Researcher: What is the target, and where does the nanobody sit?

Modeller: It is an ABM domain-containing protein from Sphingomonadales, possibly just one domain. The site is mostly helical, mixing charged, polar and hydrophobic side chains. All structures and binding effects here are a model's predictions, plausible but unmeasured.

Researcher: These are the sequences, numbered sequentially rather than by an antibody scheme.

Target: MQNLVFVRFFPKEGAFDRVKAILETMVENTRTEPGCLVYDLYEVKDPEGNGGVLGLVEQYRDDAALLAHREYQYYKDYRATIMDYLRAPIEVNLLNPIDVR

Starting nanobody, our current lead: QVQLQESGGGLVQAGGSLRLSCAASGRGYRMKFMGWYRQAPGKERELVATIFSDGSTDYADSVRGRFTIARDNAKNTVYLQMNSLNPEDTAVYYCNANYLNLGTGGVRNYWGQGTQVTVSS

Co-folded model of the target and the binder:
């Protein structure tokens, strides 16, 4: 399995900074995992510069590391908690490489 | 576990002021953010104000300039000062908080029971 994951979050009106605060805690926690290679938080903007969407770029050593990530209590807490502040489901994209360096 | 206790609601004439309080209790937790939602009859719950652990604040456009959120760290209490109230501010106001569990590293949401604010014309 390719271990690169791109995730988007769609905060409710006024909740961008609440969602960001929750994700910042996840950044701190996830980067301590031995199988986590990348866990980086971004604001996602369209070409006109409009934002309001948060994104994660994640990379894990292998499939087992990704599964282990989902078993931490802080992962389960974050998934349950963050939904209060989102207007749409979390978008999870698993990336299969076609032509990467 | 964190428990939230709200107070300060009531009836007030238009143009008046109220101050809501939300006291948090619990050991082994650290605030990430805290604030207020409100829900008027027949409407969806809407975010009113937020204060973050670093002291920064955010407000809904409908209350900006009239409401002020502040925290007393020594008492673990957040206040919402509501000035220039109008009938459209009538709602049940809910304290809401996100706290970090220092033992697990996870964050959890907590909600108060709600306090009624009624603004008469």
């Amino acid at each position: 399995m390719q271990n690169l994951v791109f995730v988007r979050f769609f905060p409710k009106e006024g909740a961008f900074d609440r969602v960001k605060a929750i994700l910042e805690t996840m950044v701190e926690n996830t980067r301590t995992e031995p199988g986590c290679l990348v866990y980086d938080l971004y604001e996602v903007k369209d070409p006109e510069g409009n934002g309001g969407v948060l994104g994660l770029v994640e990379q894990y050593r292998d499939d087992a590391a990704l599964l282990a990530h989902r078993e931490y209590q802080y992962y389960k807490d974050y998934r349950a908690t963050i939904m209060d502040y989102l207007r749409a489901p979390i978008e999870v994209n698993l990336l299969n490489p076609i032509d990467v360096r | 576990q964190v428990q939230l206790q709200e107070s300060g609601g009531g009836l007030v004439q238009a143009g008046g002021s109220l101050r809501l309080s939300c006291a948090a209790s619990g050991r082994g937790y650290r605030m990430k953010f805290m604030g207020w939602y409100r829900q008027a009859p027949g409407k969806e719950r809407e975010l009113v104000a937020t204060i973050f652990s670093d002291g920064s604040t955010d407000y809904a456009d409908s209350v900006r300039g009239r409401f002020t959120i502040a925290r007393d760290n020594a008492k673990n209490t957040v206040y919402l000062q509501m000035n220039s109230l109008n009938p459209e501010d009538t709602a049940v106001y809910y304290c809401n908080a996100n706290y970090l569990n220092l033992g697990t590293g996870g964050v959890r949401n907590y909600w108060g029971q709600g306090t009624q604010v009624t603004v008469s014309s």

Every change is in the nanobody. What does D58->E in CDR2 do?

Modeller: It is predicted to be neutral. D58 lies near the target's D17, a like charge. Glutamate reaches far enough to touch D17 but presumably keeps the repulsion, so D58 stays.

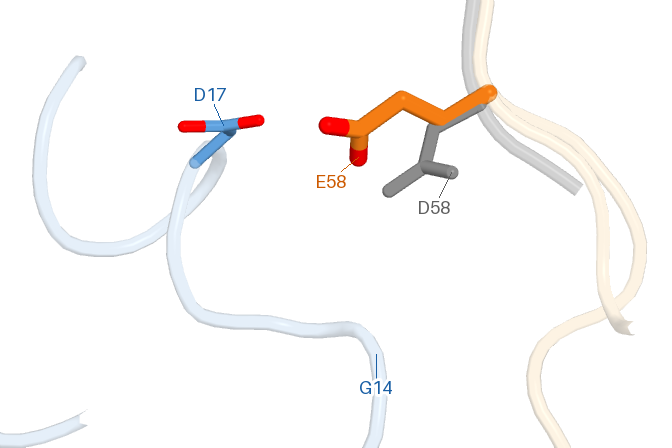
D58->E near G14 and D17, with the old side chain gray, the new one orange and target residues blue. Each close-up shows one of several predicted models, with close polar atoms joined by dashes; some don't hold up in repeat predictions, and the text doesn't count them.

Researcher: And G105->Q with G106->V in CDR3?

Modeller: The predicted effect is strongly negative, with no reliable binding pose. G105's backbone hydrogen-bonds to the target's N29, and G106 grazes the target's Y74 and D77. The loop may need glycine's flexibility, though either change could be responsible. The pair is dropped.

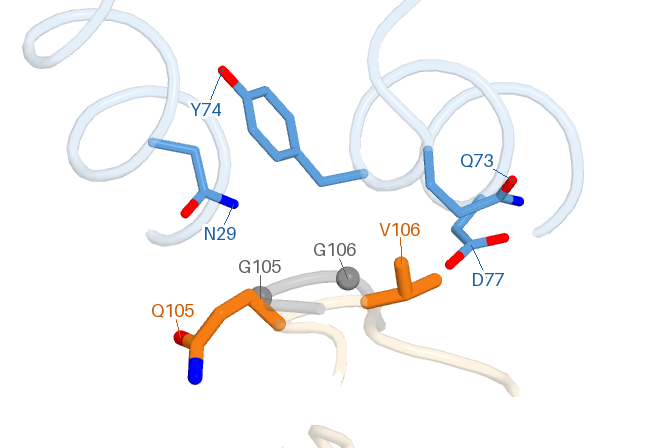
G105->Q and G106->V overlaid on the earlier pose, near N29, Q73, Y74 and D77.

Researcher: What about R108->G, further along CDR3?

Modeller: The prediction is neutral. Arginine rests against the target's D77, whereas glycine only brushes its T81, and the nanobody's V107 loses contacts with the target's I22 and T81. That side chain seems dispensable, but the lead stands.

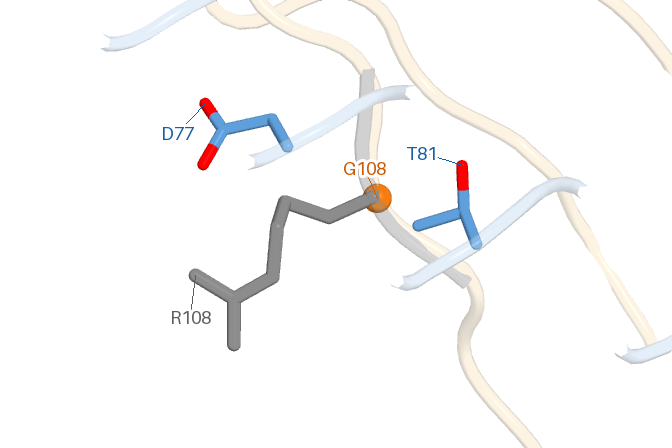
R108->G beside D77 and T81.

Researcher: K32->H in CDR1?

Modeller: That is expected to hurt badly. Lysine hydrogen-bonds to the target's T25, and with histidine the model cannot place the nanobody confidently. A rigid ring may fit poorly here, so it is rejected.

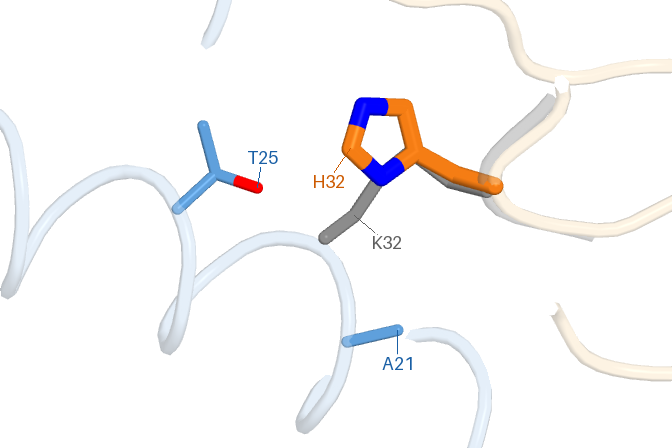
K32->H overlaid on the earlier pose, near A21 and T25.

Researcher: How does N96->F in CDR3 fare?

Modeller: It is predicted to be highly deleterious and is discarded. N96 hydrogen-bonds to the target's R18 and Y85. Phenylalanine adds bulk without matching those bonds, which may explain why no dependable complex emerges.

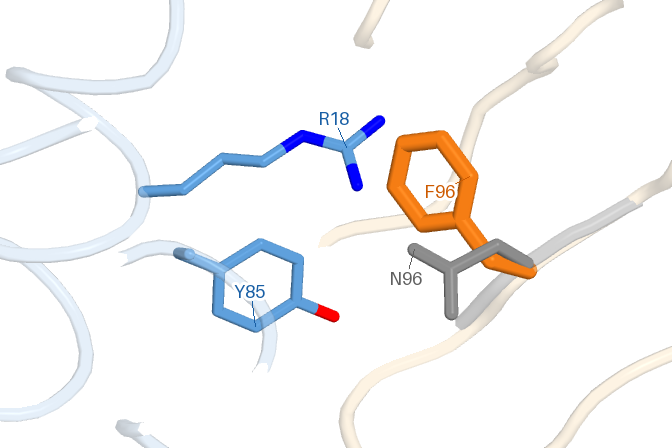
N96->F overlaid on the earlier pose, near R18 and Y85.

Researcher: And F52->V in CDR2?

Modeller: The predicted effect is sharply negative, and the pose becomes uncertain. F52 lies across the target's D17, R18 and A21, a surface valine is probably too small to cover. F52 remains.

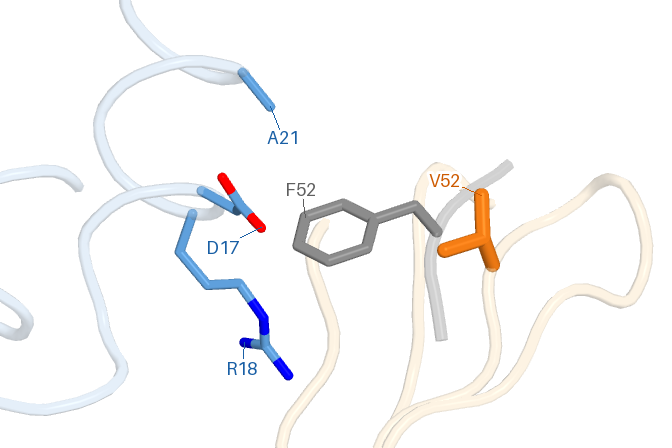
F52->V beside D17, R18 and A21.

Researcher: What about F33->P in CDR1 with V107->R in CDR3?

Modeller: Together they are expected to hurt greatly, leaving no convincing pose. F33 contacts the target's R18, A21, I22 and Y85, while V107 meets its I22, T25 and T81. Removing the ring or putting a charge in that hydrophobic contact could each be enough. Neither is kept.

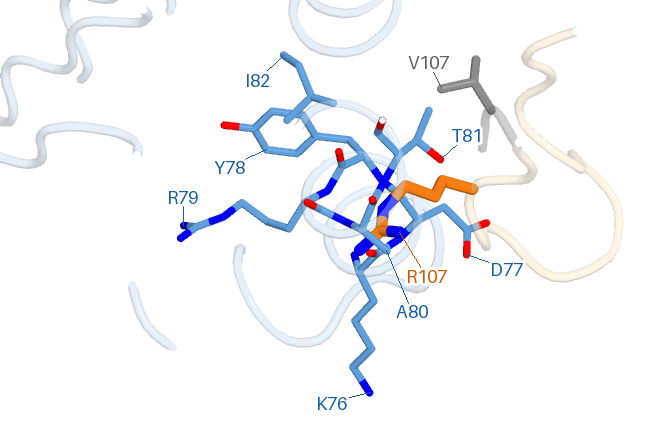
V107->R overlaid on the earlier pose, near K76 through I82.

Researcher: T50->I in CDR2 with N98->T in CDR3?

Modeller: This mutant is predicted to be very deleterious, without a trustworthy pose, and is set aside. T50 touches and hydrogen-bonds to the target's R18, while N98 only skims its I22 and T81. Losing T50's hydroxyl is a plausible cause, but the pair cannot establish that.

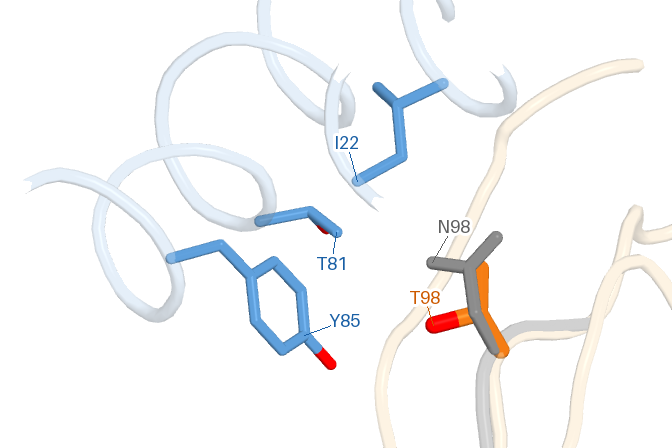
N98->T overlaid on the earlier pose, near I22, T81 and Y85.

Researcher: Then T50->V alone?

Modeller: The predicted effect is strongly negative, again with no settled pose. Valine has threonine's shape but swaps the hydroxyl for a methyl, which suggests that the hydrogen bond to the target's R18 matters. T50 stays.

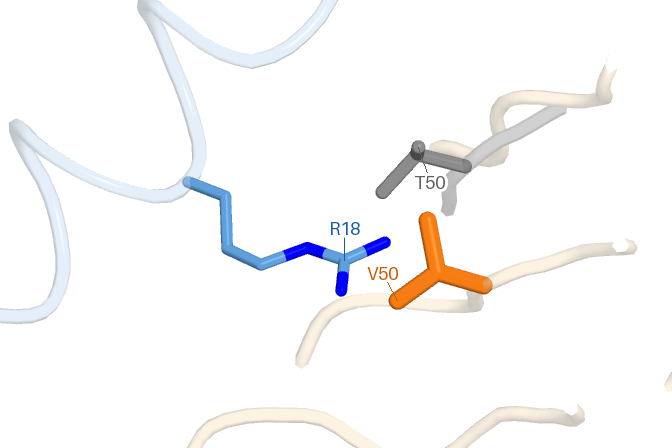
T50->V beside R18.

Researcher: What does N96->R with V107->I do?

Modeller: It is expected to hurt severely and is dropped, with no credible complex. Arginine would put a positive charge where N96 bonds to the target's R18. Isoleucine might also crowd the target's I22 and T25, so the blame is unresolved.

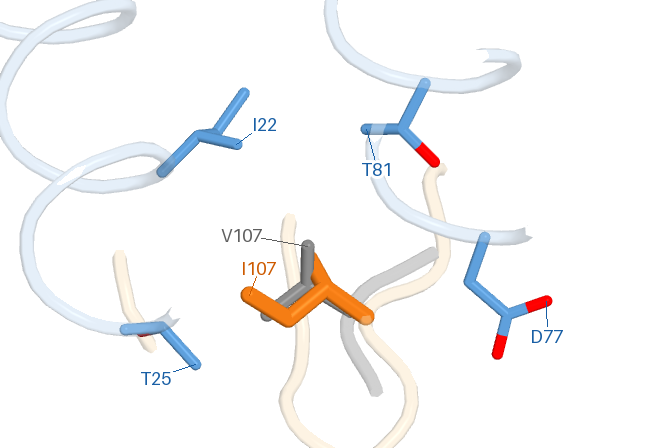
V107->I overlaid on the earlier pose, near I22, T25, D77 and T81.

Researcher: And F33->Y?

Modeller: It is predicted to be highly deleterious, with the placement in doubt. F33 nestles among the target's R18, A21, I22 and Y85, where an added hydroxyl may lack room or a partner. The lead is unchanged.

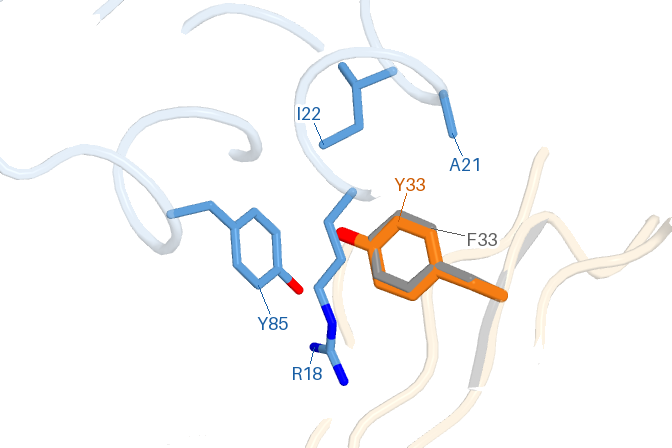
F33->Y overlaid on the earlier pose, near R18, A21, I22 and Y85.

Researcher: T104->F with R108->D, both in CDR3?

Modeller: The predicted effect is heavily negative, with no reliable pose, so both go. T104 only grazes the target's Y74 and D77, and R108 lies against D77. Aspartate could repel D77, or the new ring could disturb the loop.

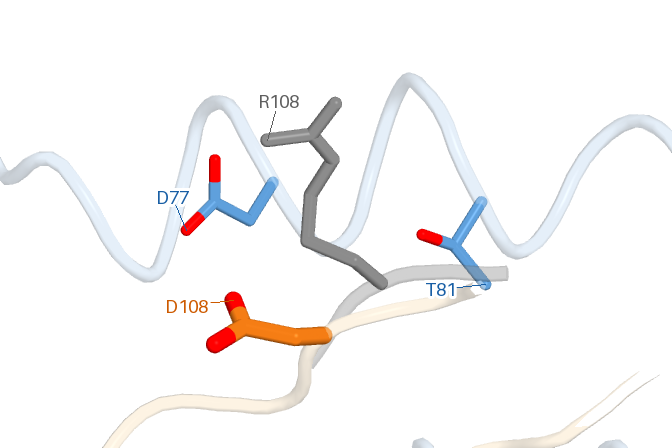
R108->D beside D77 and T81.

Researcher: How about N98->V?

Modeller: That is predicted to be beneficial, and becomes the current lead. Asparagine hardly meets the target's I22 and T81, whereas valine sits against its T81 and Y85. The hydrophobic contact apparently outweighs the nanobody's N109 losing a hydrogen bond to T81's backbone.

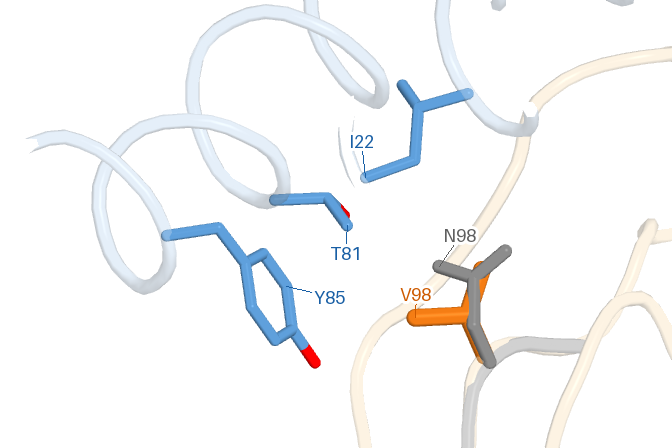
N98->V beside I22, T81 and Y85.

Researcher: On that lead, T50->A?

Modeller: It is expected to hurt and is rejected. Alanine gives up the hydrogen bond to the target's R18 and scarcely reaches it. The nanobody's D58 gains a salt bridge to R18, but N96 loses its bond there, and V107 and N109 lose contacts too. Again the hydroxyl appears important.

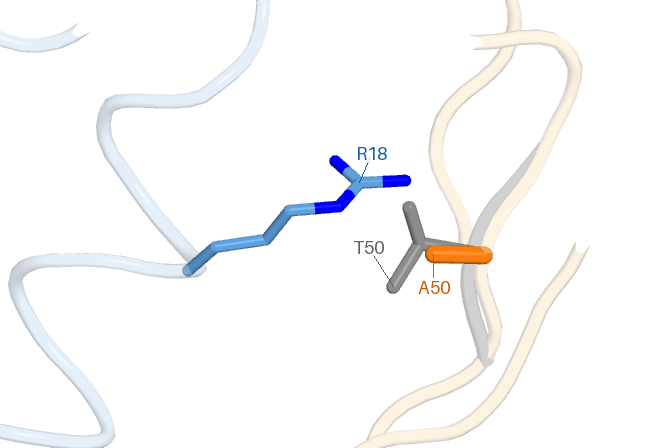
T50->A beside R18.

Researcher: What does F33->Y do with V98 present?

Modeller: The predicted effect is still strongly negative, with no dependable pose. V98 apparently does nothing to accommodate a hydroxyl near the target's I22 and Y85, so F33 stays.

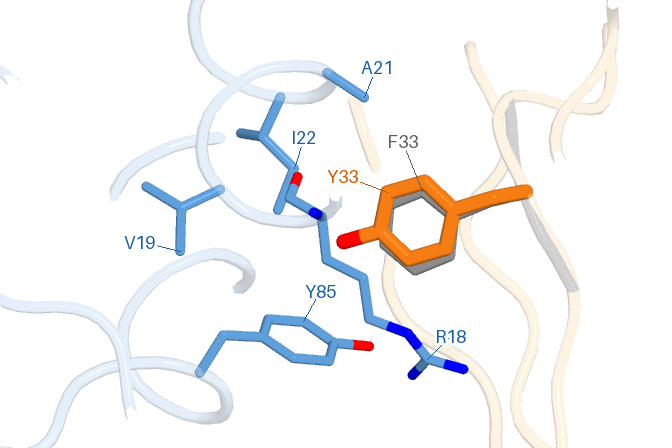
F33->Y overlaid on the earlier pose, near R18, V19, A21, I22 and Y85.

Researcher: And F33->Y with N109->Q in CDR3?

Modeller: That is predicted to be very deleterious too, lacks a convincing pose, and is dropped. N109 hydrogen-bonds to the target's D84 and Y85, and glutamine might overreach. But tyrosine alone does similar damage, so we learn little about position 109.

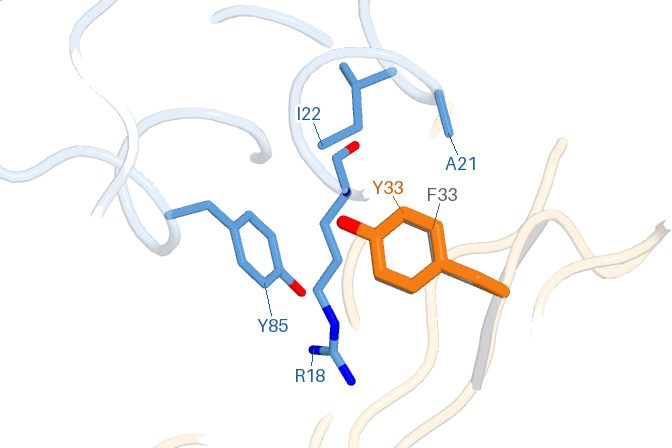
F33->Y overlaid on the earlier pose, near R18, A21, I22 and Y85.

Researcher: What about N96->D?

Modeller: It is expected to help, and becomes the current lead. The hydrogen bond to the target's R18 becomes a salt bridge, while the bond to its Y85 persists. The nanobody's framework L47 gains contact with the target's A15, though V107 and N109 lose some contacts. Matching R18's charge without adding bulk probably explains the gain.

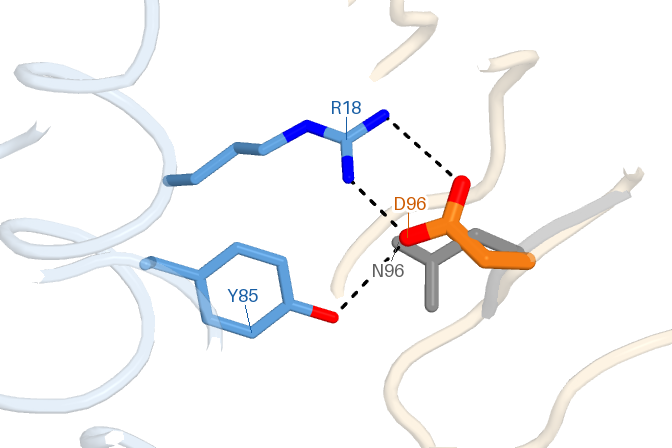
N96->D beside R18 and Y85.

Researcher: K32->V with R108->K?

Modeller: The predicted effect is positive, and both are carried forward. V32 trades a hydrogen bond to the target's T25 for packing against A21 and T25. K108 gives up the salt bridge that R108 makes to the target's D77 in the current lead. Elsewhere, the nanobody's R30 pairs with the target's E28, L100 meets T25 and V107 regains T81, while D96 loses its bond to Y85 and W111 its bond to D84. Better packing may be responsible, but neither change is isolated.

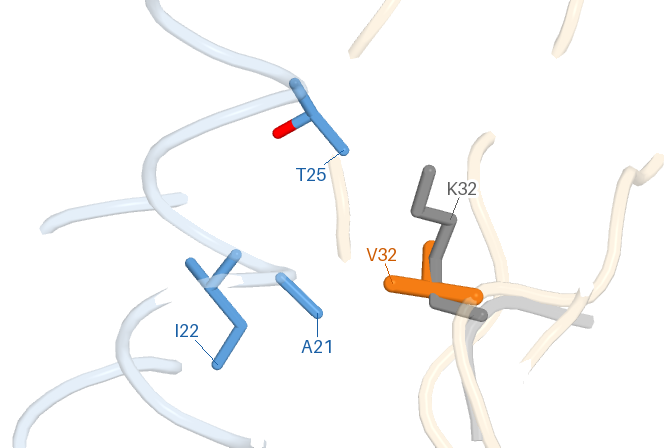
K32->V beside A21, I22 and T25.

Researcher: And L100->Y in CDR3?

Modeller: It is predicted to be neutral, so L100 stays. Tyrosine keeps leucine's contact with the target's T25 and adds packing and a hydrogen bond to its N29. The contacts don't explain why this brings no gain.

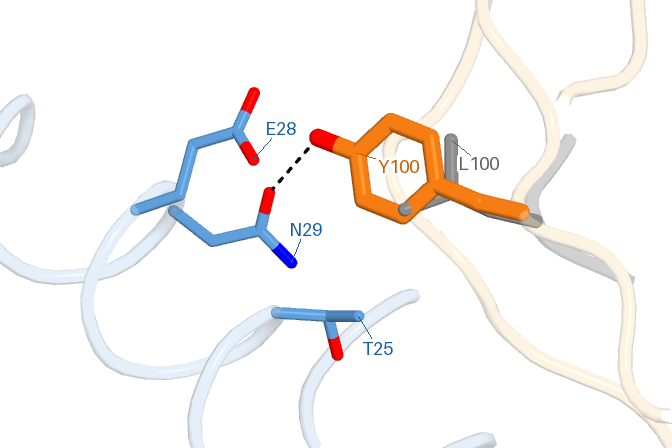
L100->Y beside T25, E28 and N29.

Researcher: Which design is best overall?

Modeller: The one carrying K32->V, N96->D, N98->V and R108->K. It is predicted to bind far better than the start, with a confidently modelled interface.

Its sequence: QVQLQESGGGLVQAGGSLRLSCAASGRGYRMVFMGWYRQAPGKERELVATIFSDGSTDYADSVRGRFTIARDNAKNTVYLQMNSLNPEDTAVYYCDAVYLNLGTGGVKNYWGQGTQVTVSS

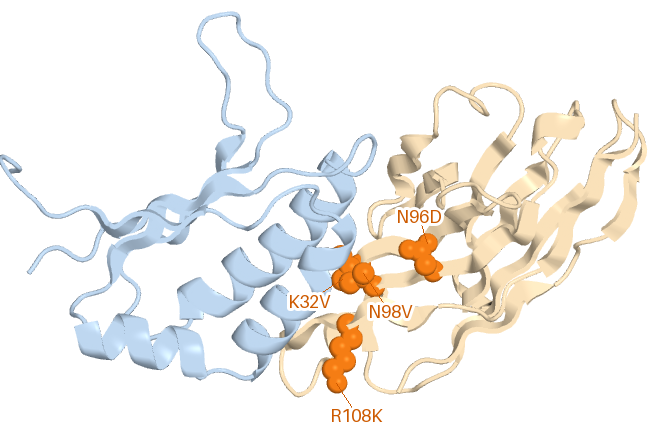
The final complex, with the target pale blue, the nanobody pale orange and changed side chains as orange spheres.

Researcher: So what does this target want from a binder?

Modeller: The predictions favor surrounding the target's R18 with an acid at nanobody position 96, a hydroxyl at 50 and phenylalanines at 33 and 52. They favor valine at 98 against the target's T81 and Y85, and are compatible with valines at 32 and 107 against its T25. The nanobody's R30, G105 backbone and N109 supply polar contacts to the target's E28, N29 and D84 respectively, though none is tested alone. Positions 58, 100 and 108 tolerate some variation.

The predictions argue against a nonpolar residue at 50, a large side chain at 96, tyrosine at 33, histidine at 32 and shrinking F52. Enlarging both CDR3 glycines, 105 and 106, also looks risky.